# Editing a minibinder against a DUF4253 domain-containing protein

A tryptophan near the end of the target's chain marked this binding site, which also took in a hydrophobic helical patch and many acidic side chains. The target was a DUF4253 domain-containing protein from Cyanophyceae, and the binder was a 90-residue, three-helix miniprotein. All structures and binding outcomes here were computed, not measured.

Target sequence: MNYDEAILKIRELGTNGCNYDVSTDDVLAKLDEWSLKIKFEVLEVTQDSVTIHFQTLPKDTAKFAEEIYQFCPDTVDQHFGCFDEMIESFTEADEDIPEDVYQLIEGVDFSDENYGLILLERALKIDGHVQLWWD

Starting binder: DDDDEGLTPEEREAKRKAKRKRRLKRFYRRYIYYSENGLPYANPLVQEFFAKLMGILEKELGLLDDDELEEIRQAYKEKEEAKEEKRKAQ

A model of the two together, with the target as the first chain:
């Protein structure tokens, strides 16, 4: 959806991250801030999520990943920071990990406490998609 | 595996089941979210991974007895109700 449609949808649904004290106005303000320097498309809006395709990225992608984490902690705490346990689920189920996901996880040290931020940055650089879901 | 040394086979199995149950409780909210809203847009390396993970979680949930499953569902319900109250206050 285009930017104006996304803004209208967010207002209409009251999209927020209430468990993280992120208000609907905070979501709108963040998108406005990003729109000044970043090209992006909003793919989906729900009452507690905004799914974004970043078509361009800031120069410092590590700093941008950290900004996303601070704004929506569940991008790491419920997602990229959980990959070690998600992969363990595959191992315990005797299931093969899809080959394509190795582009994301290859060479990652899962004992590094910051591995989730590393994965978030990689995902941004590979295809630019992120789901901002506040659980 | 090395952490299991000194455990009986029964103790090792109990430890694995407890760990699995903790993972299910942790991921259940994301499992429900994706089941209701679909997987987000992403390249194939993310979507296929999560689609398979959802299938694994569904199978593991099916291995729980009724009391265990109800415990997970009740915890989800309580968190959902608390979240909805916070949403109204915002």
């Amino acid at each position: 959806m285009n930017y104006d449609e996304a803004i209208l949808k967010i207002r209409e649904l009251g999209t927020n991250g209430c468990n993280y004290d992120v208000s609907t106005d905070d979501v709108l303000a963040k998108l406005d801030e990003w729109s000044l320097k970043i090209k992006f498309e909003v793919l989906e809006v729900t009452q507690d999520s905004v799914t974004i395709h970043f078509q361009t990225l800031p120069k410092d992608t590590a700093k941008f990943a950290e900004e996303i984490y601070q704004f929506c902690p569940d991008t790491v705490d419920q997602h990229f920071g959980c990959f070690d346990e998600m992969i363990e689920s595959f191992t315990e189920a005797d299931e093969d990990i899809p080959e394509d996901v190795y582009q994301l996880i290859e060479g990652v040290d899962f004992s590094d406490e910051n591995y989730g931020l590393i994965l978030l940055e990689r995902a941004l650089k590979i295809d630019g998609h992120v789901q901002l879901w506040w659980d | 595996d090395d952490d299991d040394e000194g455990l009986t086979p029964e103790e090792r199995e109990a430890k694995r089941k407890a760990k699995r149950k903790r993972r299910l409780k942790r991921f259940y909210r994301r499992y429900i979210y994706y089941s209701e809203n679909g997987l987000p847009y992403a390249n194939p390396l993310v979507q296929e991974f999560f689609a398979k993970l959802m299938g694994i979680l569904e199978k593991e949930l099916g291995l729980l007895d009724d009391d265990e499953l109800e415990e997970i569902r009740q915890a989800y319900k309580e968190k959902e109700e608390a979240k909805e109250e916070k949403r109204k206050a915002q």

Each step began from the best design so far. Edited residues belong to the binder, and the residues they contacted belong to the target.

## Step 1: Arg30Lys and Ile56Val

In helix 1, Arg30 hydrogen-bonded to target Gln78, His79 and Gln131 and lay against the tryptophan, Trp133. In helix 2, Ile56 touched Ser89, Phe90, Ala93 and Glu95.

This variant, set against the starting design, was a stronger predicted binder, and both edits were carried forward. Lys30 kept only the bonds to Gln78 and His79, and Val56 lost Ala93. Those losses did not explain the gain, though a new salt bridge from binder Arg16 to target Glu92 may have helped.

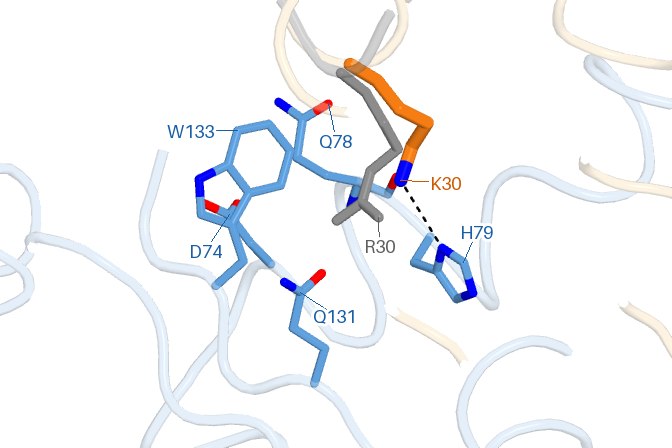
Arg30Lys, with the old side chain gray, the new one orange and target residues, including Gln78, His79 and Trp133, blue. Only one of the repeated predictions is pictured each time, with dashes for its possible hydrogen bonds; only those that persist from model to model count as bonds in the text.

## Step 2: Arg20Gln and Phe50Trp

Arg20 grazed target Glu92, while Phe50 in helix 2 nestled against His79, Phe83 and Met86.

In this model, the pair appeared to leave the binder worse at binding. Trp50 gained a hydrogen bond to His79 but lost Phe83, suggesting that the larger ring fitted the hydrophobic patch less well.

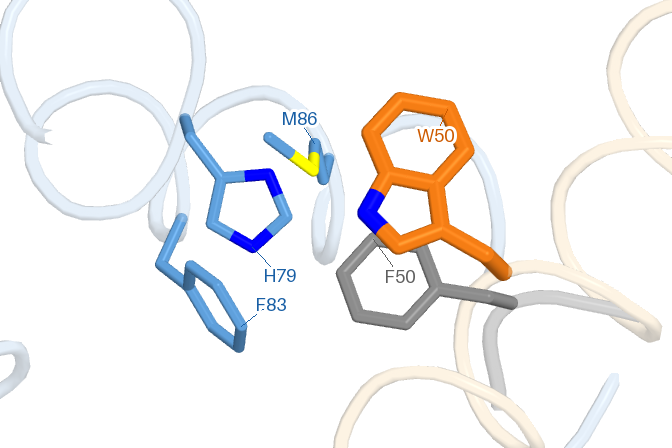
Phe50Trp beside target His79, Phe83 and Met86.

## Step 3: Arg22Glu, Lys30Arg, Tyr33Lys and Val46Ala

Arg22 had no lasting contact, and Lys30 bonded to target Gln78 and His79. Tyr33 hydrogen-bonded to Thr46 and Ser49 and leaned on Trp133, while loop residue Val46 touched Leu104.

Predicted affinity, compared with that of the best design so far, was much lower. Arg30 and Lys33 formed salt bridges with Glu85 and Asp135 respectively, but these apparently could not replace the tyrosine's hydrogen bonds and the valine's packing.

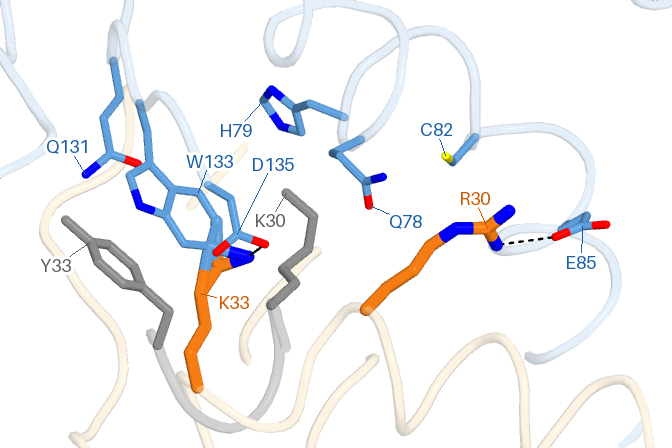
Tyr33Lys and Lys30Arg with target Glu85, Trp133 and Asp135.

## Step 4: Tyr33Thr and Arg87Gln

Tyr33 met target Thr46, Ser49 and Trp133. Arg87 in helix 3 hydrogen-bonded to Asn16 and the backbone of target Gly14 and Gln47.

Set against the best design so far, the variant was a weaker predicted binder. Thr33 scarcely reached Trp133, and Gln87 touched only Cys18. Both side chains were probably too short to keep the old bonds.

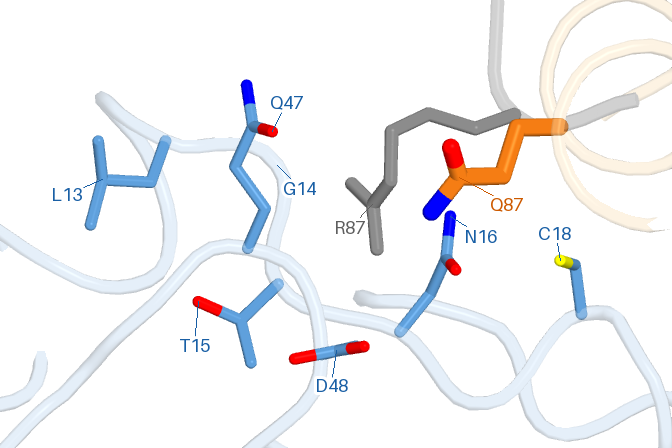
Arg87Gln near target Gly14, Asn16, Cys18 and Gln47.

## Step 5: Phe27Val, Val46Ile, Glu48Lys and Glu60Tyr

Phe27 in helix 1 covered target Cys82, Glu85 and Met86. Val46 touched Leu104, Glu48 sat by the like-charged Asp100, and Glu60 bonded to Ser89.

In the model, these edits appeared to make binding far worse. Ile46 moved to Phe80, Lys48 paired with Asp100, and Tyr60 added hydrogen bonds, but Val27 lost contact. The missing packing may have outweighed those gains.

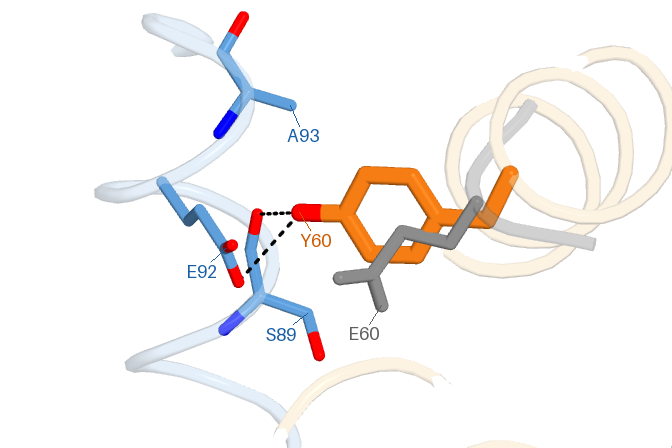
Glu60Tyr with target Ser89, Glu92 and Ala93.

## Step 6: Lys30Arg and Glu48Asp

Lys30 bonded to target Gln78 and His79. Glu48, early in helix 2, rested on Asp100 and shared a backbone hydrogen bond with it.

The variant's computed affinity was lower than that of the best design so far. Arg30 added packing, including on Trp133, but Asp48 kept only its closeness to Asp100, perhaps leaving repulsion with nothing to offset it.

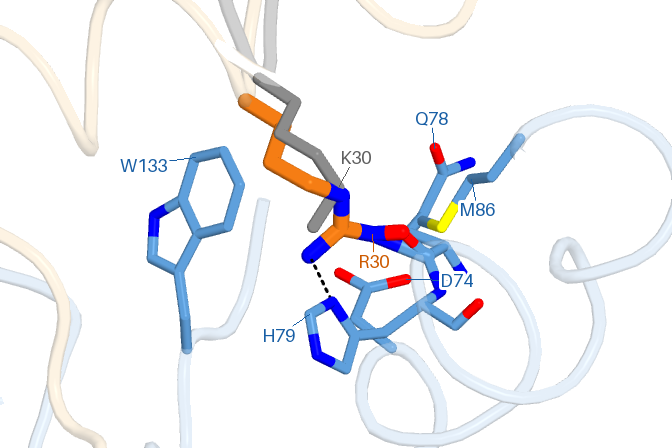
Lys30Arg beside target Gln78, His79 and Trp133.

## Step 7: Arg22Gly, Arg29Tyr, Lys30Tyr and Phe49Val

Arg22 had no steady partner, Arg29 formed a salt bridge with target Asp135, and Lys30 bonded to Gln78 and His79. Phe49 in helix 2 sat among Phe83, Met86, Ile87, Phe90, Ile97 and Val101.

The variant was predicted to be a much weaker binder than the best design so far. The salt bridge and the His79 bond vanished, and Val49 missed both isoleucines. Lost charge and bulk probably both mattered, and glycine can also loosen a helix.

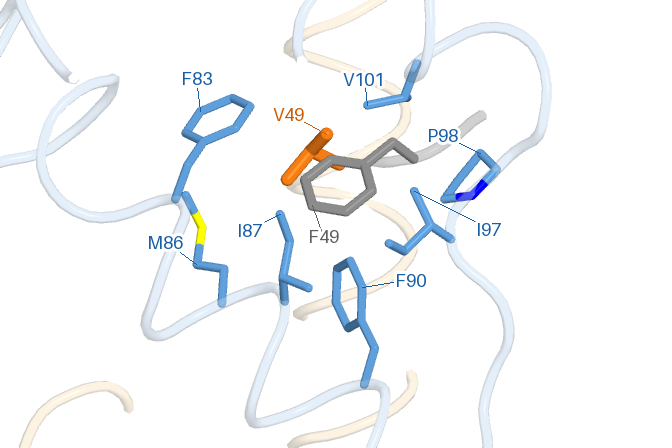
Phe49Val among target Phe83, Met86, Ile87, Phe90 and Ile97.

## Step 8: Arg23Ile, Arg26Leu, Arg29Thr and Glu48Asp

These helix 1 arginines formed salt bridges with target Glu88, Glu85 and Asp135 respectively, and Glu48 adjoined Asp100.

As modelled, the edits left the binder far worse at binding. Ile23 and Leu26 only brushed the target, Thr29 touched Trp133, and Asp48 lost its backbone bond. The acidic surface seemingly needed positive partners.

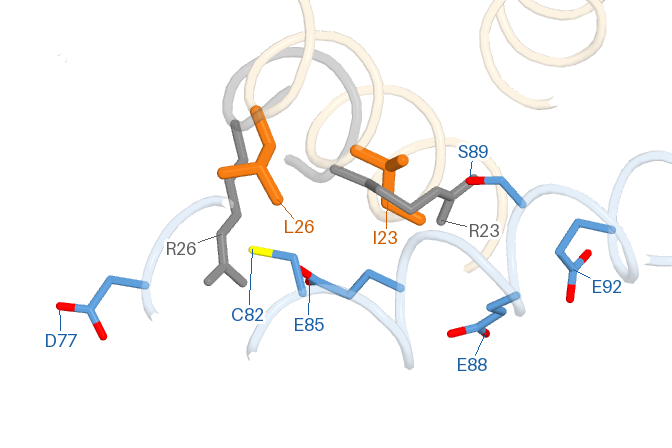
Arg23Ile and Arg26Leu with target Asp77, Glu85 and Glu88.

## Step 9: Arg22Pro and Phe49Tyr

Arg22 made no stable contact, whereas Phe49 filled the target's hydrophobic patch.

Expected affinity fell below that of the best design so far. Tyr49 touched Phe90, Pro98 and Val101 but left Phe83 and Met86. Its hydroxyl may have suited the patch poorly, and proline may have strained helix 1.

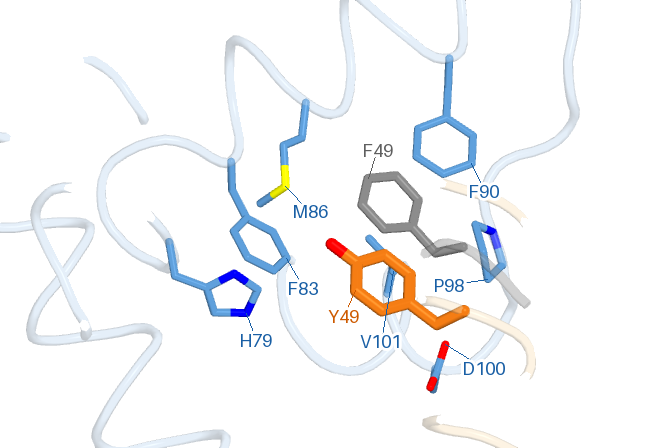
Phe49Tyr near target Phe83, Met86, Phe90 and Pro98.

## Step 10: Arg23Leu, Arg26Ala, Asn37Asp and Leu45Phe

Arg23 and Arg26 paired with target Glu88 and Glu85, Asn37 had no steady partner, and loop residue Leu45 touched Gln103 and Ile126.

Against the best design so far, this was a much weaker predicted binder. Phe45 spread across Asp100, Leu104, Ala123 and Ile126, but both salt bridges disappeared. As in step 8, lost positive charge was a likely cause.

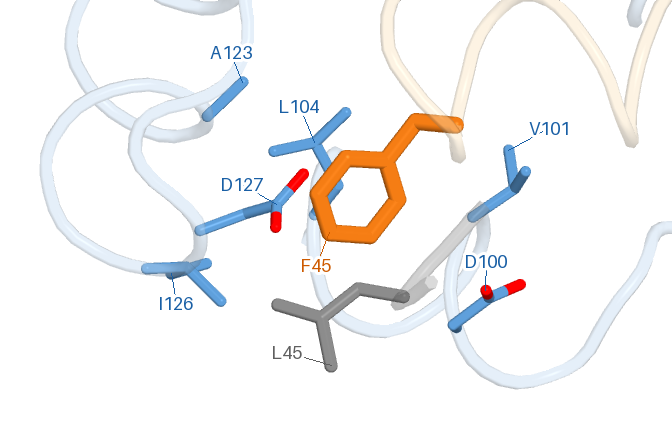
Leu45Phe, with the old binder laid onto the new pose, near target Leu104, Ala123 and Ile126.

## Step 11: Arg20Tyr, Gln47Asn, Glu48Tyr and Leu53Trp

Arg20 skimmed target Glu92, binder Gln47 and Glu48 made backbone hydrogen bonds to target Asp100, and Leu53 lay on Met86 and Phe90.

In this model, binding appeared to worsen. Trp53 found no new partners, and Tyr48 rested on Pro98. Both backbone bonds were lost, which may have loosened the start of helix 2 from the target.

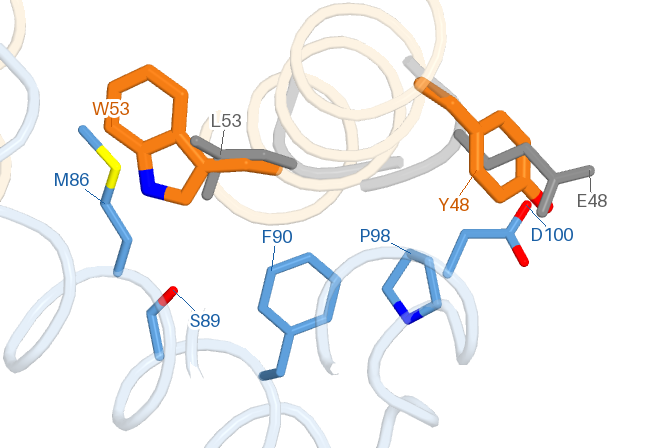
Leu53Trp and Glu48Tyr with target Met86, Phe90, Pro98 and Asp100.

## Step 12: Phe27Leu, Leu45Pro, Val46Phe and Lys59Gln

Phe27 covered target Cys82, Glu85 and Met86. Leu45 touched Gln103 and Ile126, Val46 touched Leu104, and Lys59 paired with Glu95.

Predicted affinity was higher than that of the best design so far, and all four edits were carried forward. Leu27 kept the ring's partners, Pro45 shifted to Asp127 and His129, and Gln59 gave up the salt bridge. Phe46 reached Asp100, Val101, Leu104 and Ile126. That broader packing plausibly helped, though no edit was tested alone.

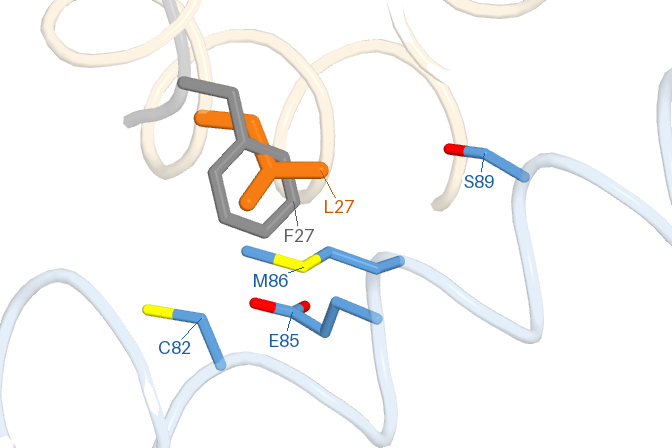
Phe27Leu beside target Cys82, Glu85 and Met86.

## Step 13: Phe49Met and Arg87Gln

Phe49 occupied the hydrophobic patch, and Arg87 bonded to target Asn16 and Gln47.

The variant, set against the best design so far, was a weaker predicted binder. Met49 gained Pro98 but lost Met86 and Ile97, while Gln87 touched only Cys18. Either the missing ring or the missing hydrogen bonds could have been responsible.

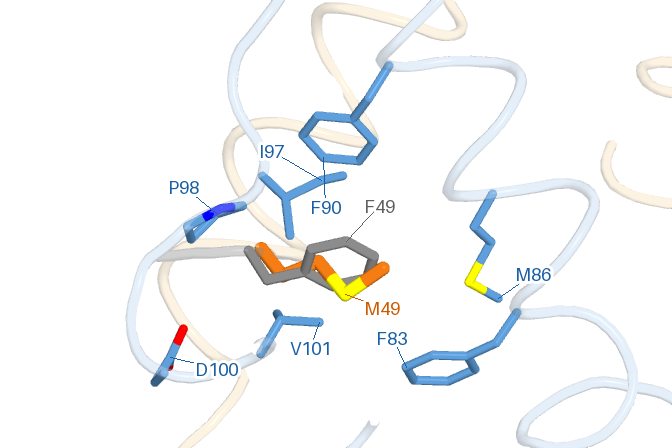
Phe49Met among target Phe83, Met86, Phe90 and Ile97.

## Step 14: Arg16Leu, Arg20Asp, Arg26Lys and Lys83Tyr

Arg16 and Arg20 grazed target Glu92, and Arg26 paired with Glu85. Lys83 in helix 3 formed salt bridges with Asp48 and Asp135.

In the model, these edits left binding far worse. Lys26 kept its salt bridge, but Tyr83 merely lay against Cys18, Asn19 and Asp48, and Asp20 approached Glu88 and Glu92. Attraction had probably given way to repulsion.

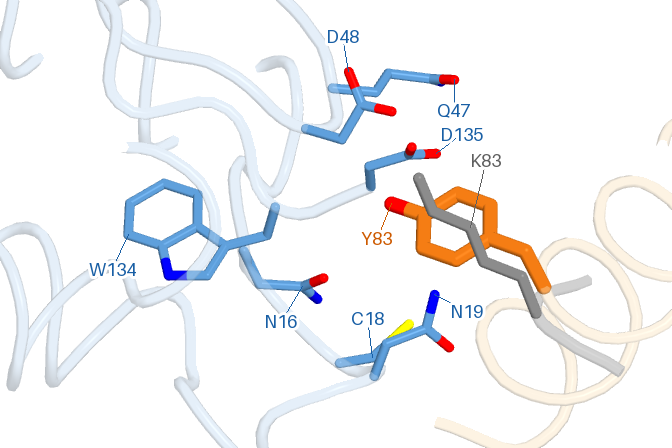
Lys83Tyr near target Cys18, Asn19, Asp48 and Asp135.

## Step 15: Arg16Lys, Arg29Ala, Phe46Asp and Val56Thr

Arg16 brushed target Glu92, Arg29 paired with Asp135, Phe46 lay on Asp100 and its hydrophobic neighbors, and Val56 sat by Phe90.

Computed affinity was much lower than that of the best design so far. The binder could not be placed reliably, so its new contacts were unknown. One possible cause was burying aspartate beside the already negative target Asp100.

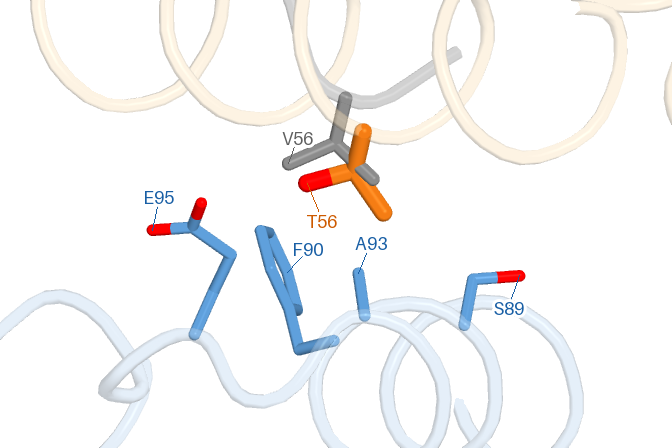
Val56Thr with target Ser89, Phe90, Ala93 and Glu95.

## Step 16: Tyr33Thr, Tyr41Ser, Phe46Pro and Arg87Gln

Tyr33 met target Gln131 and Trp133, and loop residue Tyr41 touched Leu43 and Thr51. Phe46 covered Asp100, Val101, Leu104 and Ile126, and Arg87 bonded to target Asn16 and Gln47.

This variant was a weaker predicted binder than the best design so far. Thr33 and Ser41 lost contact, Pro46 kept only Asp100 and Val101, and Gln87 lost Asn16. The smaller side chains probably covered too little surface.

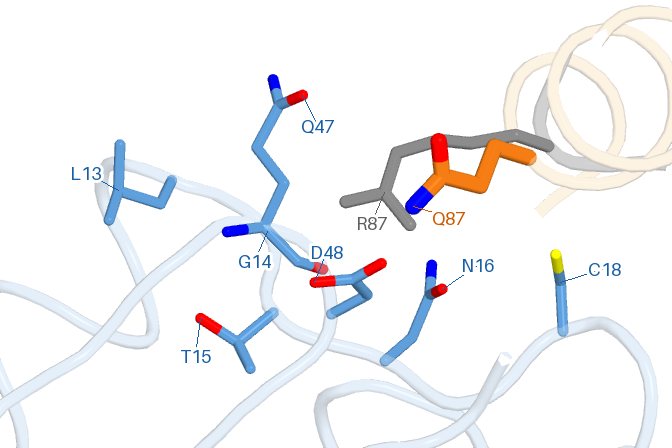
Arg87Gln beside target Asn16, Cys18 and Gln47.

## Step 17: Lys17Leu and Tyr34Arg

In helix 1, Lys17 had no lasting contact, and Tyr34 lightly touched target His79 and Gln131.

As modelled, the pair appeared to weaken binding. Arg34 settled against Trp133 while binder Tyr33 lost its contact there, hinting that the two competed for the target's ring.

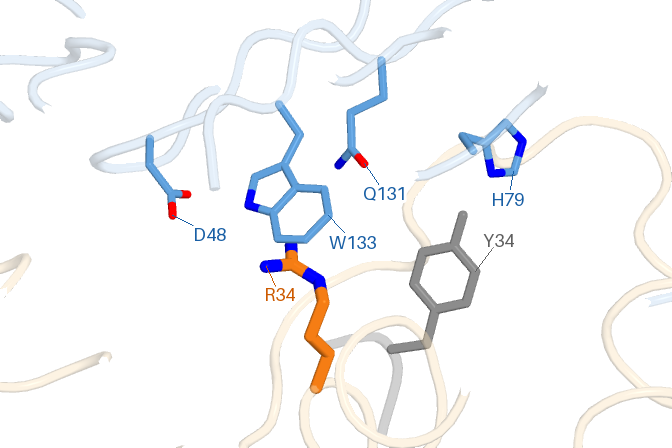
Tyr34Arg near target His79, Gln131 and Trp133.

## The resulting design and what the target wants

The best design overall came from step 12 and carried Phe27Leu, Arg30Lys, Leu45Pro, Val46Phe, Ile56Val and Lys59Gln.

Final binder: DDDDEGLTPEEREAKRKAKRKRRLKRLYRKYIYYSENGLPYANPPFQEFFAKLMGVLEQELGLLDDDELEEIRQAYKEKEEAKEEKRKAQ

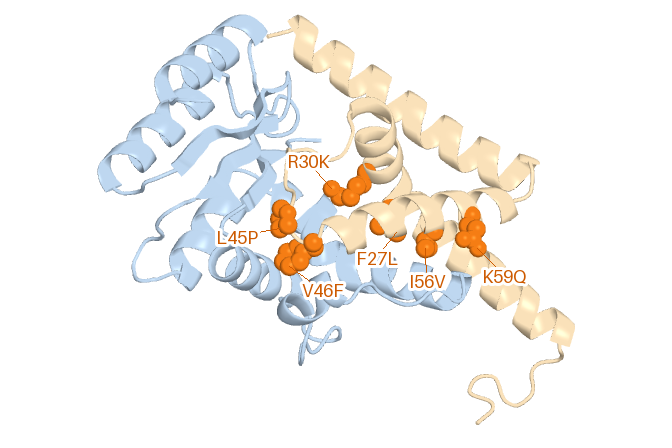
The whole final complex, with the target pale blue, the binder pale orange and side chains that differ from the start as orange spheres.

Because edits always came in groups, preferences at single positions remain inferences. The predictions favored phenylalanine at binder positions 46, 49 and 50 against the target's hydrophobic surface, supported by binder Leu27, Leu53 and Val56. Around that center, they favored positive binder side chains facing target acids: Arg23, Arg26, Arg29 and Lys83. They also favored binder Lys30 by target His79, Tyr33 on target Trp133, Arg87 reaching target Asn16, and backbone bonds from the start of helix 2 to target Asp100.

The predictions argued against stripping those positive charges, adding acids near the target's own, shrinking the binder's Tyr33 or Phe46, and replacing its Phe49 or Phe50. In these models, new contacts often failed to make up for losing such anchors.